# Edits at the interface of an antibody Fv and a sulfur carrier protein

The target is the molybdopterin synthase sulfur carrier subunit from Bacillota: MMTVEITTIMGLKALMGGNKDQSLTLPDGATVAAALDQLGKIYGPALQQRIFNDTHQLNPGIAVFVNGCVIFARLGLETPLQDGDAVLIFPPVGGG

The starting design is an antibody Fv: VH: EVTLKESGPALVKPTQTLTLTCTFSGFLISEGYGNYGWIRQPPGKALEWLANILYDDEKSYNPSLKNRLTISKDTSKNQVVLTMTNMDPVDTATYYCARNDDTDNEVWGQGTMVTVSS VL: DIQMTQSPSSLSASVGDRVTITCLASEDIKISLAWYQQKPGKAPKLLIYAAVILQSGVPSRFSGSGSGTDYTLTISSLQPEDFATYYCQQFFDEHFTFGGGTKVEIK

Numbering is sequential along each chain. Binder residues are labelled heavy or light, and all others belong to the target.

The site includes the target's C-terminal tail, V93 to G96, which touches both chains. The light chain covers a hydrophobic strand surface at F65, L88 and F90 and reaches I9, M10, K13 and K20, while the heavy chain meets M10, G11 and R50.

Structures and outcomes are computed rather than measured, with each edit's effect inferred from a predicted interface. Each round modifies the best design so far, called the template.

## The loops facing R50, M10 and the strand surface

Round 1 changes Y to E at heavy position 33 and F to E at light position 96, and the variant is predicted to bind far more weakly. Heavy Y33 rests against R50 and light F96 against M10, but the edited Fv cannot be placed reliably. Replacing rings with charges probably sacrifices useful packing. The starting design remains the template.

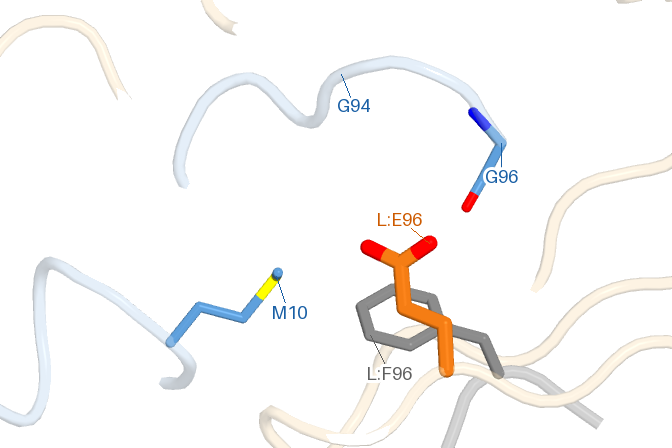
F to E at light position 96 near target M10, G94 and G96, with the old side chain gray, the new one orange and target residues blue. In every panel, a dashed line is a polar contact in that particular model; the text goes by what most predictions agree on, which may be fewer bonds.

Round 2 combines E to D at heavy position 106, F to L at light position 91 and E to R at light position 94. Predicted binding is far weaker, and the edits are dropped. In the template, heavy E106 holds G94 and G95, light F91 covers I9, F90 and V93, and light E94 pairs with K13. No dependable structure emerges for the variant, though arginine could repel K13 and leucine may cover less surface.

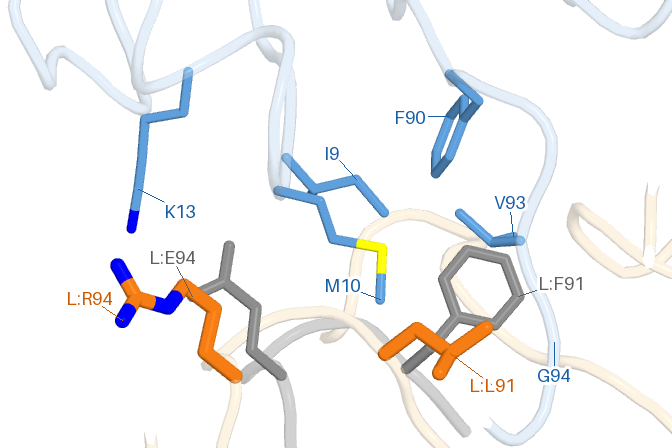
F to L at light position 91 and E to R at light position 94, with target I9, K13, F90 and V93.

With D to L at heavy position 102 and K to W at light position 30, round 3 is predicted to bind far more weakly. Heavy D102 only grazes the region around R50 and P60, whereas light K30 forms a salt bridge with D21 and lies against L88. Losing either charge may matter, but the new binding arrangement is too uncertain to tell. The template stands.

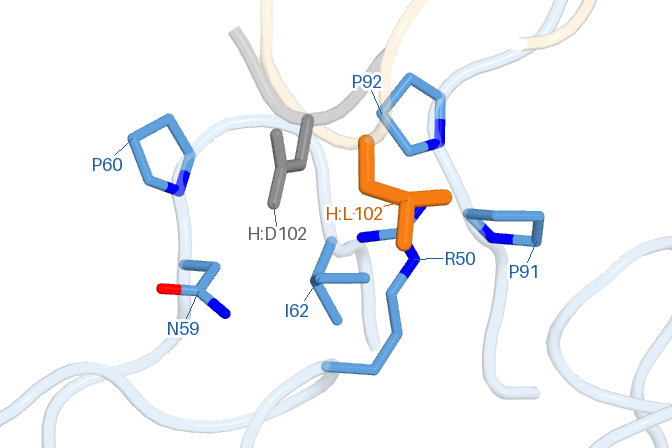
D to L at heavy position 102, with the variant laid onto the earlier pose near target R50, P60 and P92.

## Light CDR3 and its surroundings

Round 4 edits the light chain: I to L at position 31, F to Y at 91 and E to D at 94. The result is predicted to bind more tightly and becomes the template. Light L31 keeps F65 and L88 while trading F90 for G68. Light Y91 also leaves F90, but adds M10, G94 and G95 and hydrogen-bonds to the V93 backbone, plausibly through its new hydroxyl. Light D94 retains the K13 salt bridge while releasing M10. Heavy N35 and heavy N52 lose their hydrogen bonds to G96, so the gain accompanies a wider rearrangement and cannot be assigned to one edit.

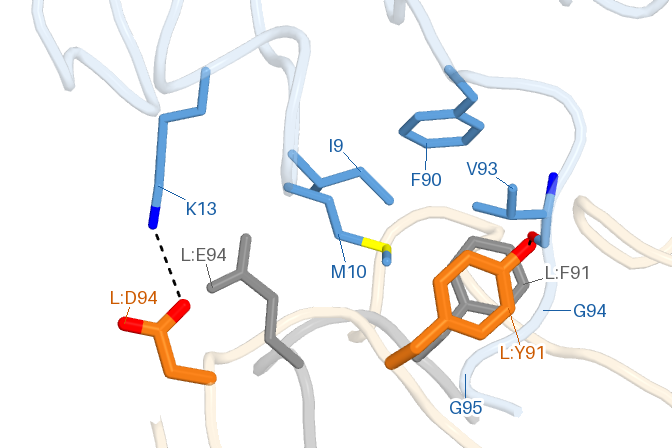
F to Y at light position 91 and E to D at light position 94, with target I9, M10, K13 and V93.

Round 5 makes E to D at heavy position 106, Y to V at light position 91 and D to Y at light position 94. This Fv is predicted to bind more weakly and is set aside. Heavy D106 loses the packing on G96, light V91 reaches only V93, and light Y94 touches K13 without pairing its charge. Reduced coverage and the missing salt bridge are likely costs.

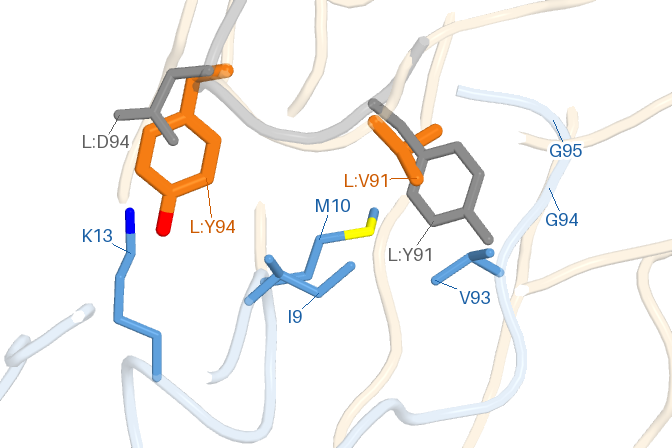
Y to V at light position 91 and D to Y at light position 94, with target I9, M10, K13 and V93.

In round 6, Y to F at heavy position 55, K to W at light position 30 and F to Q at light position 92 give far weaker predicted binding. Heavy Y55 has little contact to lose, but light K30 pairs with D21 and light F92 lies along K20. The light edits are therefore likelier causes, although the variant has no trustworthy placement. None is kept.

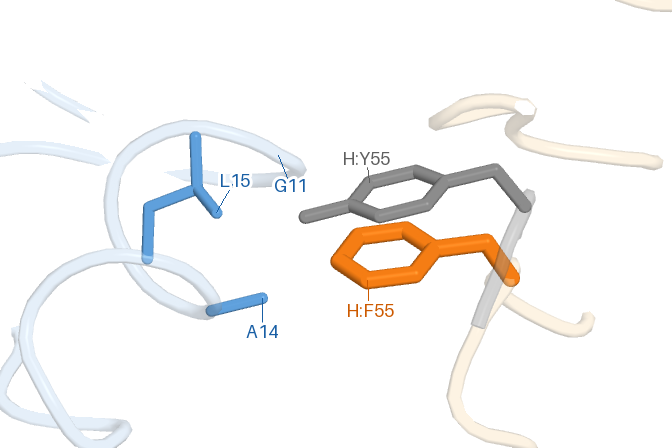
Y to F at heavy position 55, beside target G11, A14 and L15.

## Heavy CDR3 and the residues around the tail

Round 7 introduces L to W at heavy position 54, R to E at heavy 99, D to E at heavy 101 and V to I at light 52. The combination is predicted to bind more weakly, leaving the template unchanged. Heavy W54 now packs against M10, and light I52 adds V70 to F65, while neither glutamate engages the target firmly. Elsewhere, heavy Y33 loses L15, heavy N35 loses M10 and heavy A98 loses G96, so the added bulk may displace existing packing.

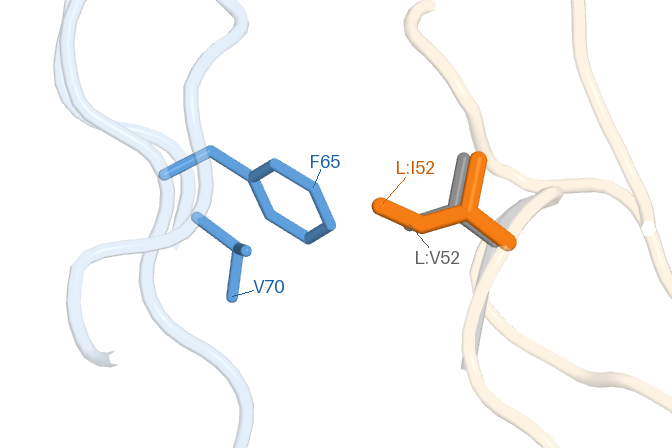
V to I at light position 52, with target F65 and V70.

Round 8 changes N to D at heavy position 35, D to S at heavy 101, E to D at heavy 106 and F to W at light 92. This design is predicted to bind more tightly, and all four edits carry forward. Light W92 keeps its packing and backbone hydrogen bond with K20, and its larger ring extends to T7 and I9. Heavy S101 gains a backbone hydrogen bond with R50, while heavy D35 loosens from M10. Heavy D106 moves from G96 to bond with the G94 backbone, and heavy N52 regains G96. Broader packing and new hydrogen bonds could both contribute.

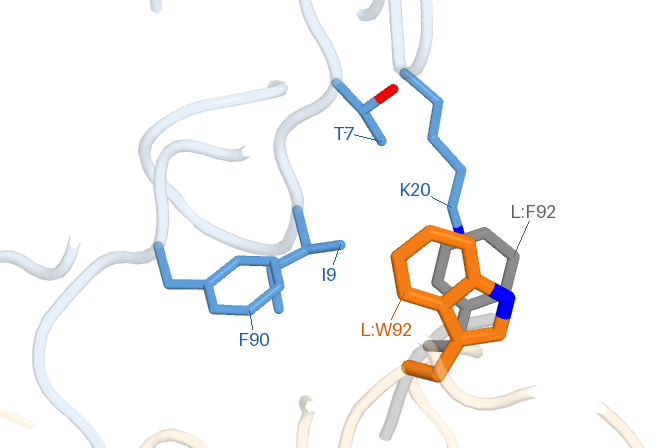
F to W at light position 92, with target T7, I9, K20 and F90.

Round 9 joins Y to V at heavy position 33 with A to I at light 34, Q to D at light 89 and W to D at light 92. Binding is predicted to be far weaker, so the template holds. Heavy V33 loses L15, A46 and R50, and light D89 gives up the hydrogen bond to G95. Light D92 exchanges broad packing for a salt bridge with K20, and light I34 meets V93, but these gains apparently do not compensate.

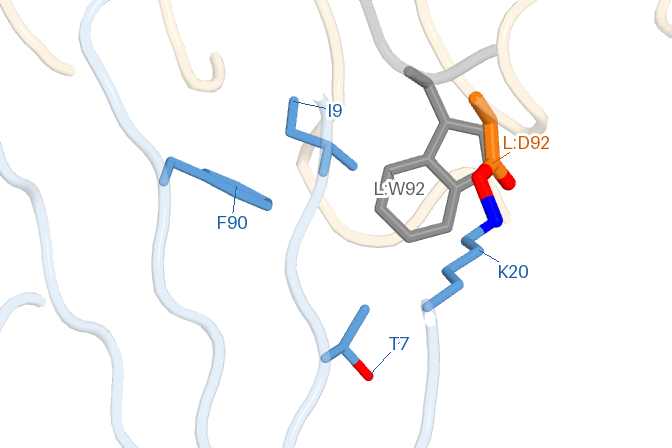
W to D at light position 92, with target T7, I9, K20 and F90.

After N to A at heavy position 100 and S to A at light position 32, the round 10 design is predicted to bind more tightly and takes over as template. Heavy A100 still contacts V93, and light A32 settles against F90, which serine only brushed. R50 also gains a backbone hydrogen bond with heavy Y33 and a salt bridge with heavy D35. Small nonpolar groups plausibly suit V93 and F90, though the edits' effects cannot be separated.

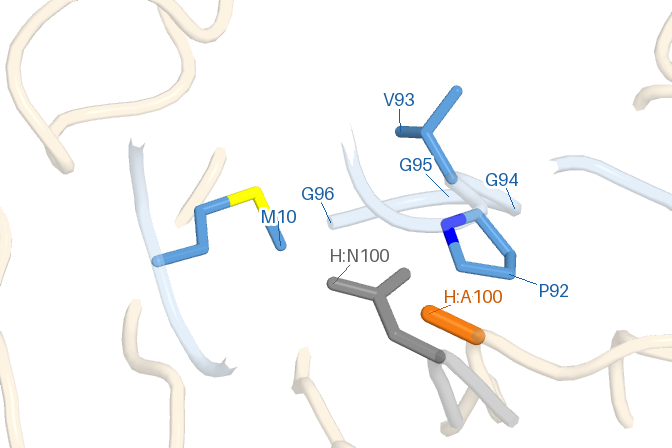
N to A at heavy position 100, with target M10 and P92 to G96.

## Contacts around I9, M10 and K20

Round 11 restores starting residues in the light chain: Y to F at position 91, W to F at 92 and D to E at 94. The variant is predicted to bind more weakly and is discarded. Light F91 trades M10 for F90, light F92 retains only K20, and light E94 has no stable contact. The recent bonds to R50 also disappear, so the cost may extend beyond this loop.

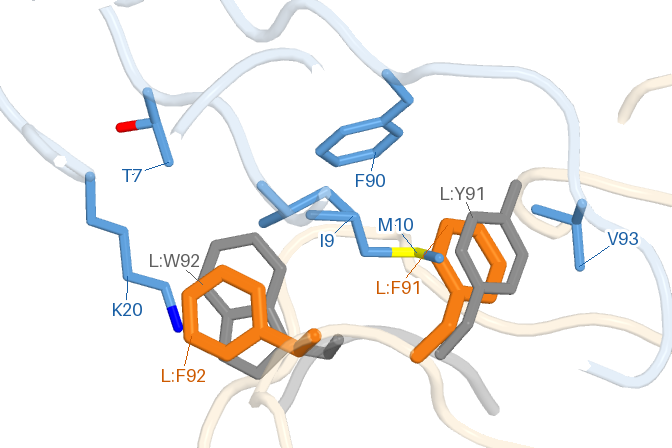
Y to F at light position 91 and W to F at light position 92, with target I9, M10, K20 and F90.

For round 12, Y to M at light position 91 and W to D at light position 92, the prediction is weaker binding. Light M91 keeps V93 but loses I9 and M10. Light D92 pairs with K20 but leaves T7, I9 and F90. Rings seem to cover this surface better than a flexible chain and a charge, and the template keeps them.

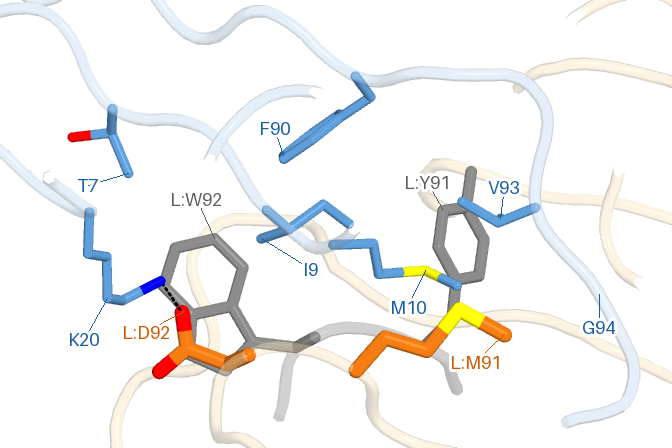
Y to M at light position 91 and W to D at light position 92, with target I9, M10, K20 and V93.

Round 13 makes N to Q at heavy position 52, Y to M at heavy 55 and W to Y at light 92. It is predicted to bind about as tightly as the template, which stays. Heavy Q52 loses G96, heavy M55 keeps L15, and light Y92 preserves I9 and K20. The retained ring and a new hydrogen bond from heavy N105 to the V93 backbone may cushion the losses.

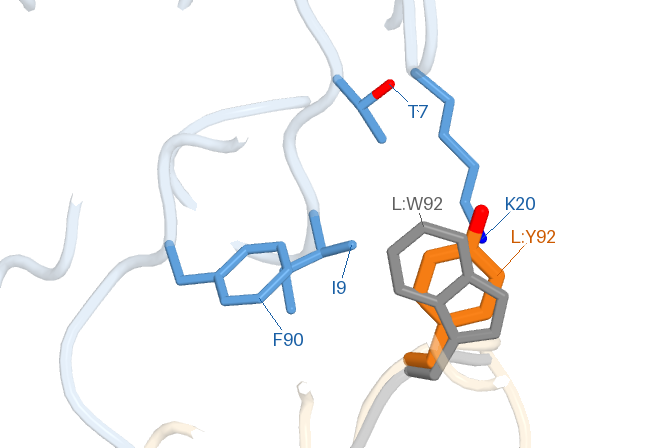
W to Y at light position 92, with target T7, I9, K20 and F90.

Round 14 changes A to D at light position 50, D to M at light 94 and F to K at light 96. The Fv is predicted to bind far more weakly and is not retained. Its pose shifts: light D50 meets G11 instead of F65, light M94 lacks the K13 salt bridge, and light K96 leaves M10 and bonds to the V93 backbone. Charges facing hydrophobic F65 and M10 may destabilize the earlier arrangement.

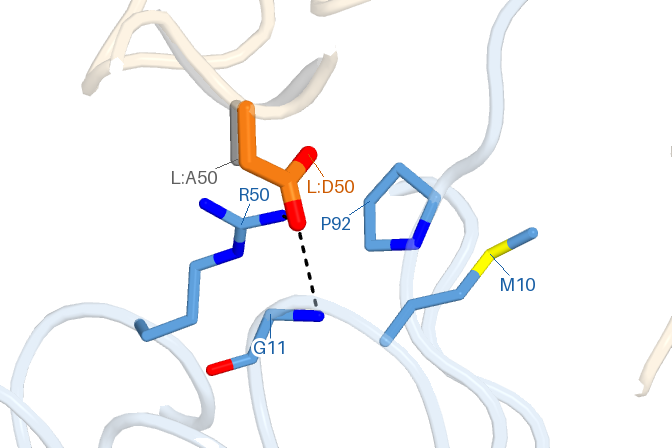
A to D at light position 50, with the old binder laid onto the new pose near target M10, G11, R50 and P92.

## The heavy chain beside the helices

Round 15, Y to F at heavy position 33 and Y to P at heavy position 55, leaves predicted binding about the same. Heavy F33 lacks the hydrogen bond to Q49 but packs against L15, A46 and R50, suggesting that the ring matters more than the hydroxyl. Heavy P55 keeps G11 and releases L15. The template is unchanged.

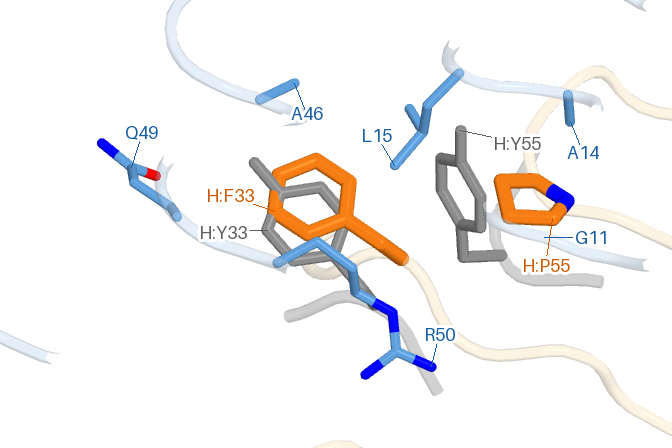
Y to F at heavy position 33 and Y to P at heavy position 55, with target G11, L15, A46, Q49 and R50.

Round 16 pairs L to V at heavy position 54 with Y to T at heavy position 55. The variant is predicted to bind about equally well and does not replace the template. Heavy L54 only skims M10 and G11, heavy Y55 packs against G11 and L15, and neither replacement holds a contact. This edge appears to contribute little, although heavy N105 again gains a bond to V93 that could mask a loss.

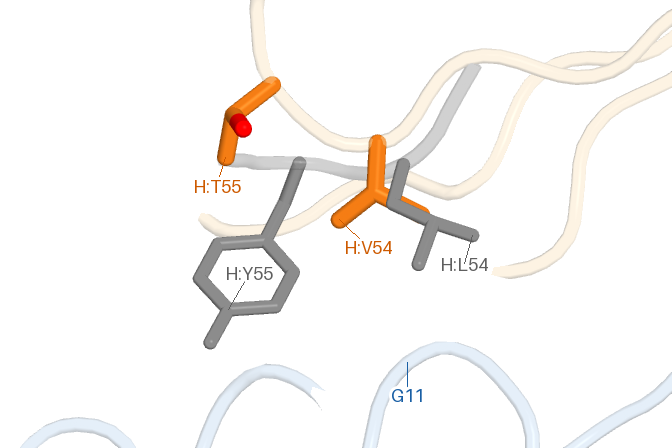
L to V at heavy position 54 and Y to T at heavy position 55, with the old binder laid onto the new pose near target G11.

## The whole interface

The best design comes from round 10 and carries the edits of rounds 4, 8 and 10. Its interface is modelled with confidence, and it is predicted to bind far more tightly than the start.

Its sequence is: VH: EVTLKESGPALVKPTQTLTLTCTFSGFLISEGYGDYGWIRQPPGKALEWLANILYDDEKSYNPSLKNRLTISKDTSKNQVVLTMTNMDPVDTATYYCARASDTDNDVWGQGTMVTVSS VL: DIQMTQSPSSLSASVGDRVTITCLASEDIKLALAWYQQKPGKAPKLLIYAAVILQSGVPSRFSGSGSGTDYTLTISSLQPEDFATYYCQQYWDDHFTFGGGTKVEIK

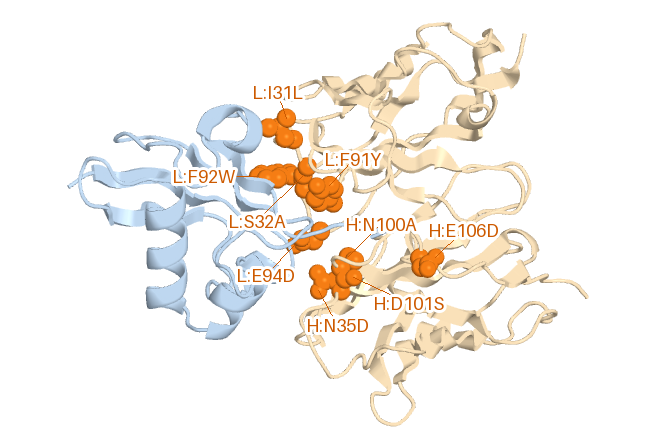
The final complex, with the target pale blue, the binder pale orange and side chains that differ from the start as orange spheres.

Because every round combines edits, preferences at single positions are inferences. The predictions favor an aromatic light CDR3: tyrosine at light 91 against I9, M10 and V93, tryptophan or perhaps tyrosine at light 92 across I9 and K20, and phenylalanine at light 96 against M10. Aspartate at light 94 complements K13. Nonpolar residues at light 31, 32 and 50 suit F65 and F90, alanine at heavy 100 suits V93, and a ring at heavy 33 suits A46 and R50. The tail's glycines offer backbone hydrogen bonds to polar groups such as those of light Y36 and heavy N52.

Heavy 55 accepts varied side chains, and the salt bridge from heavy D35 to R50 can disappear with little predicted change. The predictions disfavor charges on the hydrophobic patches, replacing the rings at heavy 33 or light 91, 92 and 96 with nonaromatic residues, removing the acid at light 94, and tryptophan at light 30.